Scientist: An arginine juts from a strand of our target, the ribonuclease P protein component from Sphingomonadales, in a site that mixes positive charges with nonpolar side chains.

The target sequence is: MTDDRHAAGLTPAAFPFAPISIARIKVRRDFLAANSGIRVPMPPFILLVKPTALGVPRAGFTVTKRIGNAVARNRAKRRLREVARLAMPGLAVPSADHIFIARPQEAELPFEELLAMTVKALEKAQKKVAAA

The starting minibinder is: NEEEEEENRELMERLYNALTELFGAEGEEYQKYAEELIKLLEESEDADEFLDAFAEVIEENAANEEVGDVLFDIKIDLIAEVGAFELEQEQ

Modelled complex:
């Protein structure tokens, strides 16, 4: 694992040091397979979690057409990627795919509240997996 | 218990109304999916059973990306409806 250094002034003190990145889901079939997984609705997004045999957690990010124009959709995806980057190293469901789907209310939340909701969603997902 | 059965009926009715409204905004080519999903909803005992059945309909139509995407978006809105209902019950 190589050290991932940020440019000076772009690395807020509040961000954890993150030498390990979370793998991304890039295949449409894997996004669709998460539909049969655990559903965790939150006001700013839906989290789907599908256990896998891969041995690592993965994350995927999408929006529905209802979010708005391409600029709004790209902003929503960027914000979800960042909160997932911060929360998943400590809270991801092991060996599972995590799909975050932005809802319109996502744009209304300050970043810190979105992050808090992401932590709660991951904790709920862990409980639901353990109960299965 | 009677209270849980009442809440389930209310949620299932709410899902029926949302389903018909969401498909009402789509073109006529999607009405066959609305009819299929309404039947599945009526056959389901609760929201989880219905949403699992809906996931199977999406998988069956995944080869047609446009249809798959429309169905996915509708299912996400229904999942959000369940979440909103659950929040209302906590208040």
């Amino acid at each position: 694992m190589t050290d991932d250094r940020h440019a000076a002034g772009l690395t807020p003190a509040a961000f954890p040091f993150a030498p390990i990145s979370i793998a991304r889901i890039k295949v449409r079939r894997d996004f669709l397979a998460a539909n049969s997984g655990i559903r965790v609705p939150m006001p700013p997004f839906i989290l789907l979690v599908k256990p896998t045999a891969l041995g690592v957690p993965r994350a995927g990010f999408t929006v529905t057409k209802r979010i708005g124009n391409a600029v709004a959709r790209n902003r929503a995806k960027r914000r979800l990627r960042e909160v997932a980057r911060l929360a998943m190293p400590g809270l991801a469901v092991p060996s599972a795919d995590h799909i975050f789907i932005a809802r319109p209310q996502e744009a209304e939340l300050p970043f810190e509240e979105l992050l808090a909701m992401t932590v709660k969603a991951l904790e709920k997902a862990q409980k639901k997996v353990a109960a299965a | 218990n009677e209270e849980e059965e009442e809440e389930n009926r209310e949620l299932m009715e709410r899902l029926y109304n949302a389903l018909t409204e969401l498909f009402g905004a789509e073109g006529e080519e999607y009405q066959k999916y609305a009819e299929e999903l309404i039947k599945l909803l009526e056959e389901s005992e609760d929201a989880d059973e219905f949403l699992d059945a809906f996931a199977e309909v999406i998988e069956e139509n995944a080869a047609n990306e446009e249809v798959g995407d429309v169905l996915f978006d509708i299912k996400i809105d229904l999942i959000a409806e369940v979440g909103a209902f659950e929040l209302e019950q906590e208040q």

How do they meet?

Colleague: The structures and binding effects here are model predictions, so experiments might show something different. Binder helices 3 and 4 form the interface. Their D48 and D52 pair with that arginine, target R39, and D69 pairs with target R28, while binder F72, I76 and I79 supply nonpolar contact.

Scientist: What does D to E at position 77, in binder helix 4, do?

Colleague: It is computed to be favorable. The salt bridge to target R66 stays, and the longer side chain reaches T64 and K65, hydrogen bonding to the K65 backbone. That reach plausibly helps, though contacts also shift elsewhere. This design becomes the parent sequence.

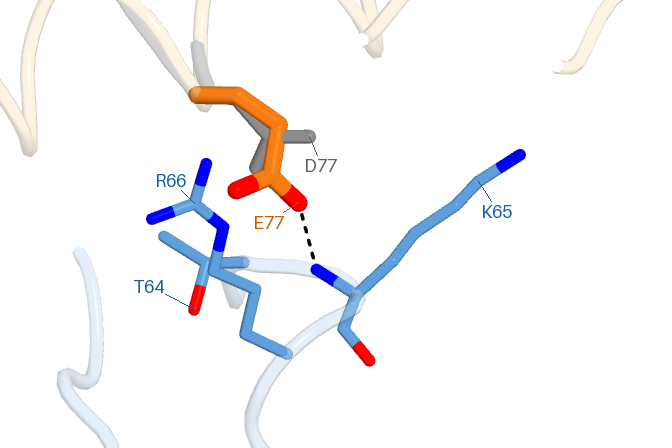
D to E at position 77, with the old side chain gray, the new one orange, and target T64, K65 and R66 blue. The close-ups each come from a single predicted structure, whose polar contacts are dashed; the text follows the consensus of the predictions, so the two can differ.

Scientist: And A to L at position 18 with D to N at position 52?

Colleague: The design is predicted to bind better, and both edits carry forward. In helix 1, L18 grazes target R66, whose backbone gains a hydrogen bond from binder E77. N52 drops a charge but keeps the hydrogen bond to target N35. Neither edit can take the credit alone.

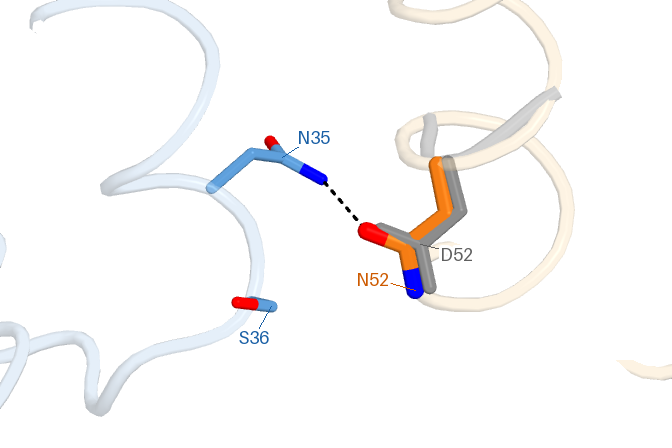
D to N at position 52, beside target N35 and S36.

Scientist: What about G to A at position 68, in helix 4?

Colleague: Predicted binding is about the same, so the parent sequence stays. The added methyl rests against target R28, but binder E77 loses its bond to the target R66 backbone.

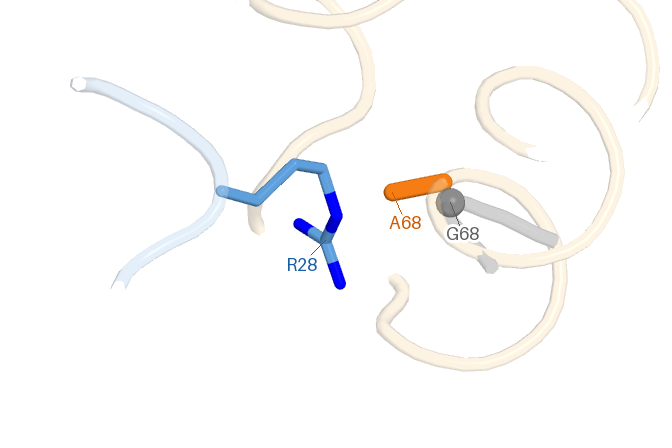
G to A at position 68, beside target R28.

Scientist: How about L to Y at position 18 with K to R at position 75?

Colleague: The predicted effect is neutral, and neither is kept. Y18 still only brushes target R66. R75 hydrogen bonds to the target L32 backbone instead of N35, while binder N52 and E77 lose bonds to target N35 and R66, respectively.

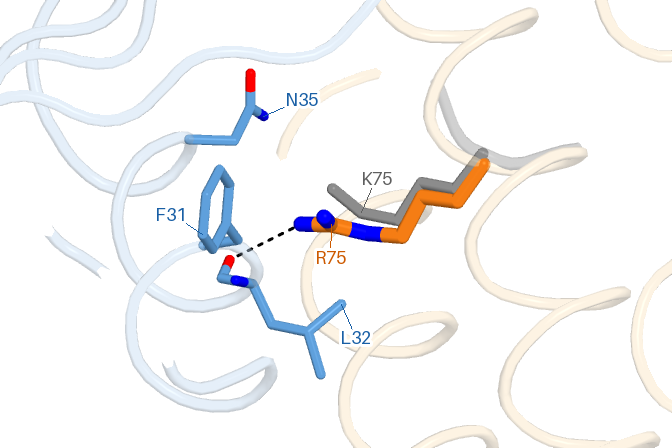
K to R at position 75, with target F31, L32 and N35.

Scientist: In helix 3, what comes of D to H at position 48 with A to P at position 55?

Colleague: By the model, this design is far less likely to bind, and it is dropped. H48 gives up the salt bridge to target R39. P55 still touches target L32, but proline tends to disrupt helices. Either edit, or both, could be responsible.

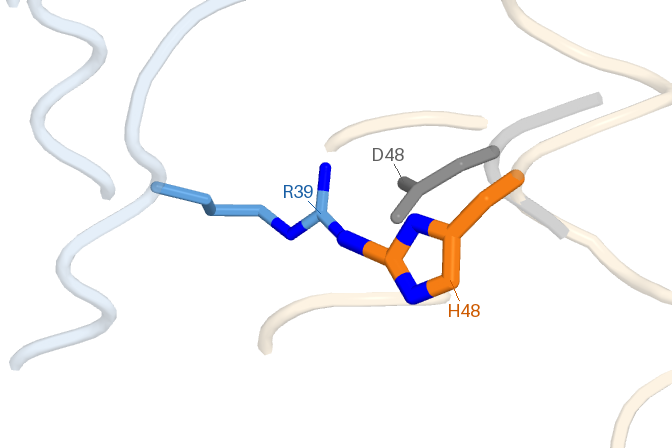
D to H at position 48, with target R39.

Scientist: And L to T at position 51 with D to Q at position 73?

Colleague: Together they are computed to be neutral, so the parent sequence stands. T51 hydrogen bonds to target N35, and Q73 swaps a salt bridge with target K65 for a bond to the V63 backbone. Binder K75 and E77 lose contacts, so gains and losses may cancel.

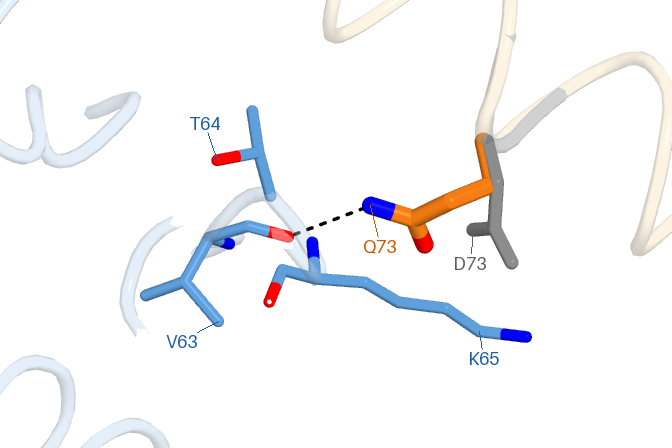
D to Q at position 73, near target V63, T64 and K65.

Scientist: What does E to P at position 28, in helix 2, do?

Colleague: The model finds binding about equally likely, and the edit is left out. Neither side chain has a lasting contact with the target.

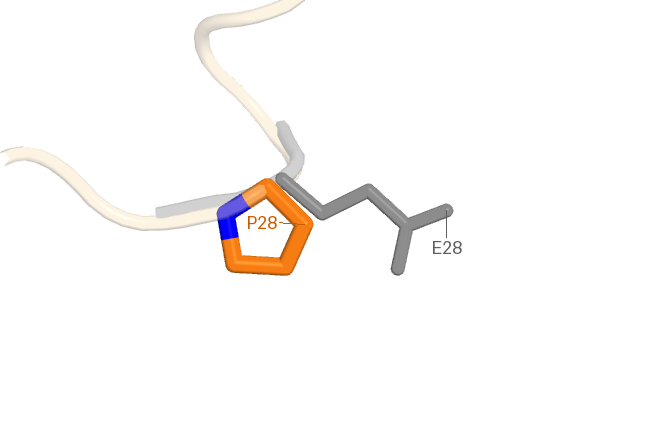
E to P at position 28, with no target residue near enough to draw.

Scientist: And A to Y at position 62, in a binder loop?

Colleague: It is predicted to destabilize the complex, so alanine stays. Alanine only skims target R28, whereas tyrosine lies against R28, R29 and L32. The added contact doesn't explain the result.

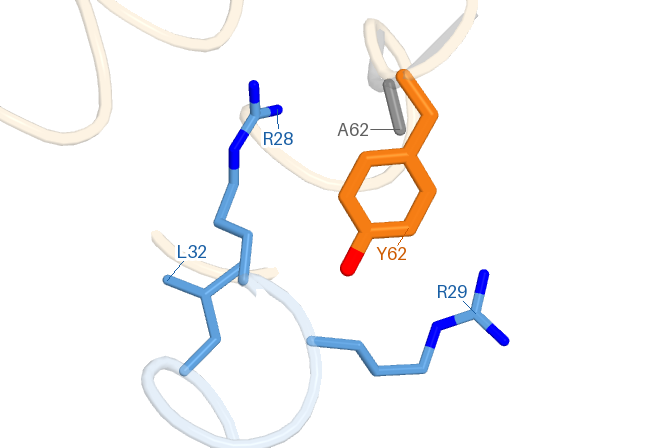
A to Y at position 62, with target R28, R29 and L32.

Scientist: How does E to Q at position 59, in helix 3, fare?

Colleague: Predicted binding hardly moves, and the edit isn't kept. Glutamine sits more closely against target R29 and L32, but binder E77 and E86 lose some contact with target K65 and R39, respectively.

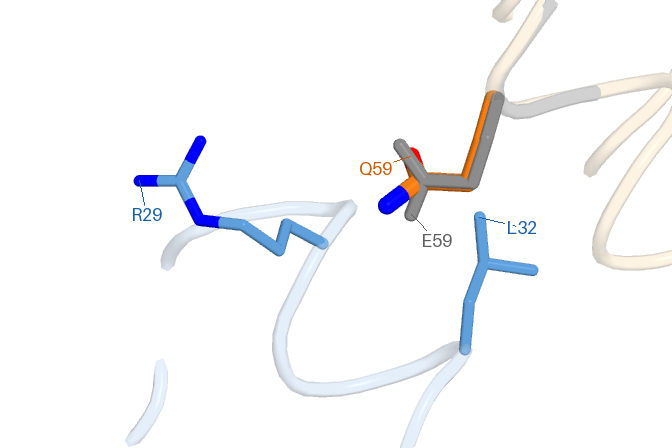
E to Q at position 59, beside target R29 and L32.

Scientist: What about A to F at position 84, in helix 4?

Colleague: The predicted effect is negative, so the parent sequence is unchanged. The ring leans on target R103, which alanine scarcely reaches, while binder E86 loses close contact with target R39. The bulk may nudge this end of the helix.

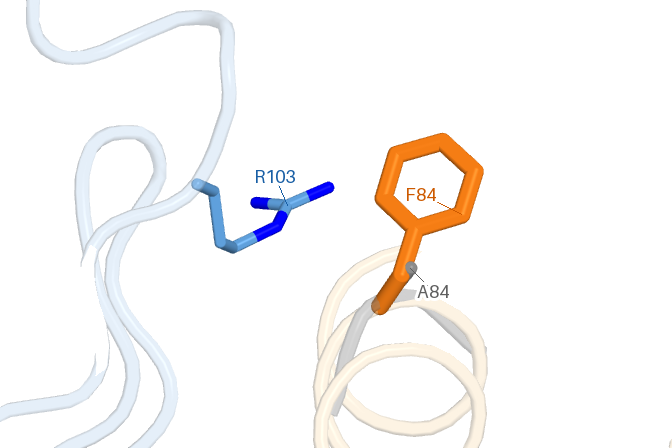
A to F at position 84, beside target R103.

Scientist: And K to F at position 75, in the same helix?

Colleague: It is predicted to stabilize the complex and joins the parent sequence. Phenylalanine gives up lysine's hydrogen bond to target N35 but still covers L32 and N35, and binder I79 now meets N35 too. A nonpolar ring probably suits L32, and shedding a positive charge, which arginine retains, may help against this basic target.

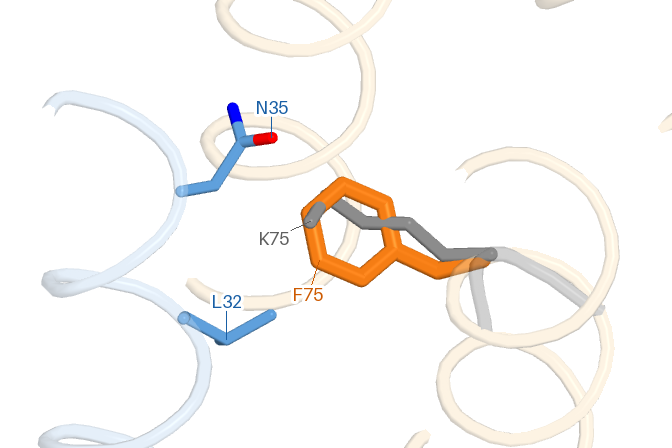
K to F at position 75, with target L32 and N35.

Scientist: Further along, what does E to Y at position 86 do?

Colleague: That design is predicted to bind worse and is set aside. Glutamate forms a salt bridge with target R39, while tyrosine finds no stable partner. Losing the charge pair is the likely cost.

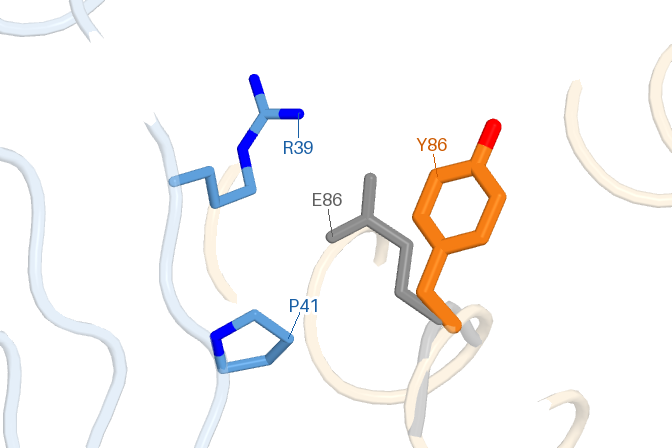
E to Y at position 86, with target R39 and P41.

Scientist: And E to I at position 10, in helix 1?

Colleague: It is computed to make little difference, so glutamate remains. Neither residue engages the target.

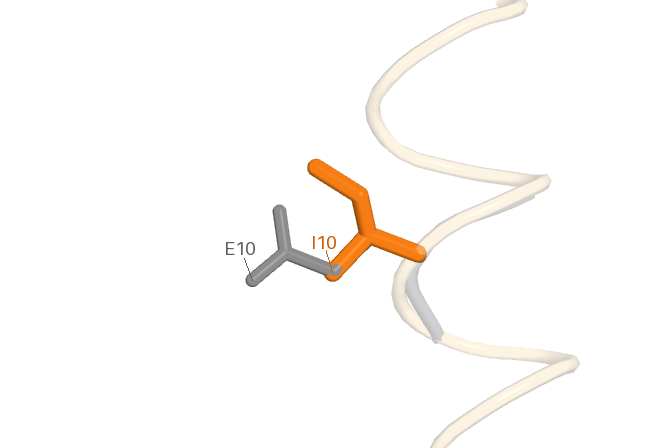
E to I at position 10, with no target residue within drawing range.

Scientist: What about E to T at position 77 with I to V at position 79?

Colleague: Binding is about as likely by the model, and neither carries forward. T77 keeps the contact with target T64 and the bond to the K65 backbone. V79 still meets target L48 and I101, though not N35. Other contacts shift, but the smaller pair seems to preserve the essentials.

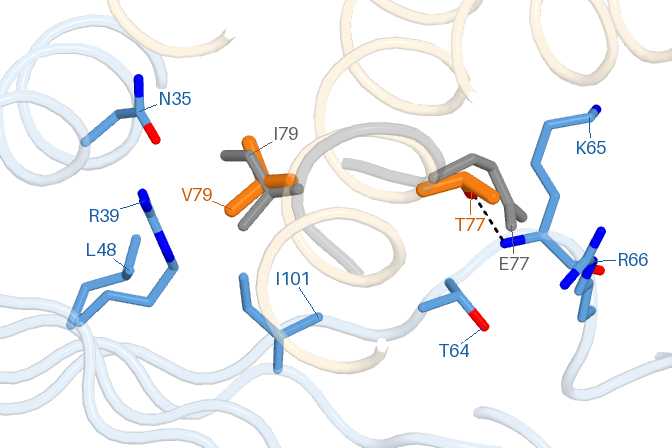
E to T at position 77 and I to V at position 79, with target residues including L48, T64, K65 and I101.

Scientist: How does E to N at position 90 turn out?

Colleague: The predicted effect is negligible, and the parent sequence holds. Near the binder's end, glutamate only grazes target P41, so asparagine has little to lose by letting go.

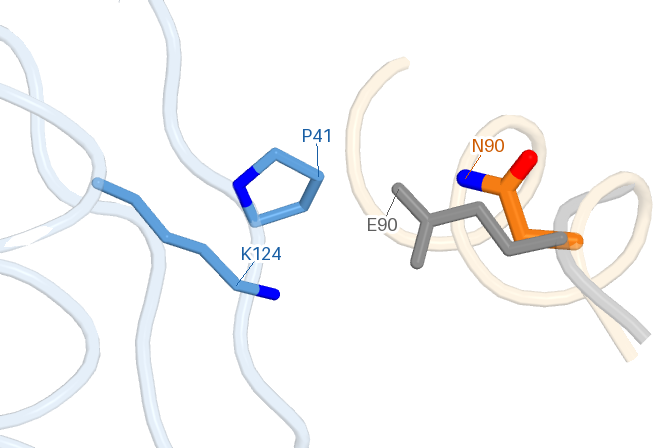
E to N at position 90, with target P41 and K124.

Scientist: And F to Y at position 72, in helix 4?

Colleague: It is computed to be unfavorable, so phenylalanine stays. Both rings nestle against target R28, F31 and L32, but binder E65 loses its backbone hydrogen bond to R28. The added hydroxyl may fit poorly in this largely nonpolar spot.

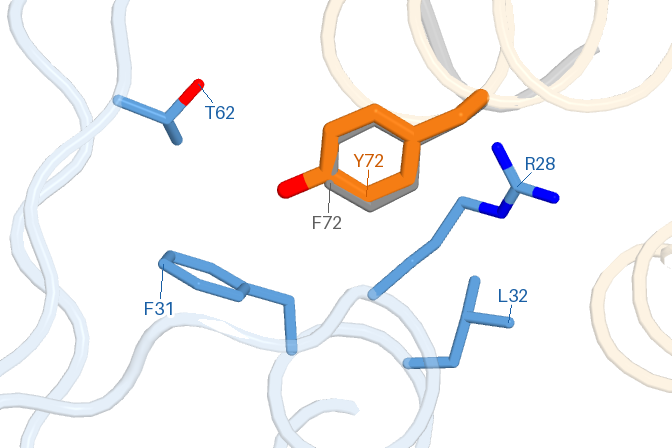
F to Y at position 72, among target R28, F31, L32 and T62.

Scientist: Which design is best overall?

Colleague: The one combining A to L at position 18, D to N at position 52, K to F at position 75 and D to E at position 77. It is predicted to bind far better than the start, with a confidently modelled interface.

Its sequence is: NEEEEEENRELMERLYNLLTELFGAEGEEYQKYAEELIKLLEESEDADEFLNAFAEVIEENAANEEVGDVLFDIFIELIAEVGAFELEQEQ

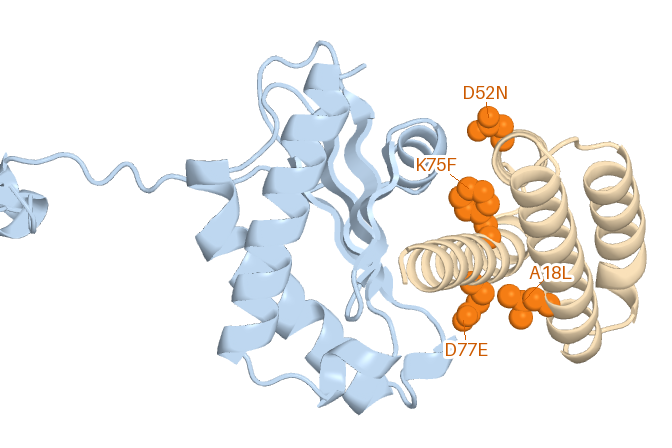
The whole complex, with the target pale blue, the binder pale orange, and side chains that differ from the start as orange spheres.

Scientist: So what does this target want from a binder?

Colleague: The predictions favor a nonpolar stripe along binder helix 4: phenylalanines at 72 and 75 around target L32, and aliphatic side chains at 76 and 79 against target I101. Acidic binder residues border it, with D48 and E86 pairing with target R39, D69 with R28, and D73 with K65. Binder position 77 suits a side chain that bonds to the target K65 backbone, and binder N52 offers target N35 a neutral hydrogen-bonding partner.

The predictions argue against removing the acids facing target R39, adding a hydroxyl to the binder's ring at 72, or placing bulky aromatics at 62 and 84. Proline within helix 3 is also suspect, though its effect isn't isolated.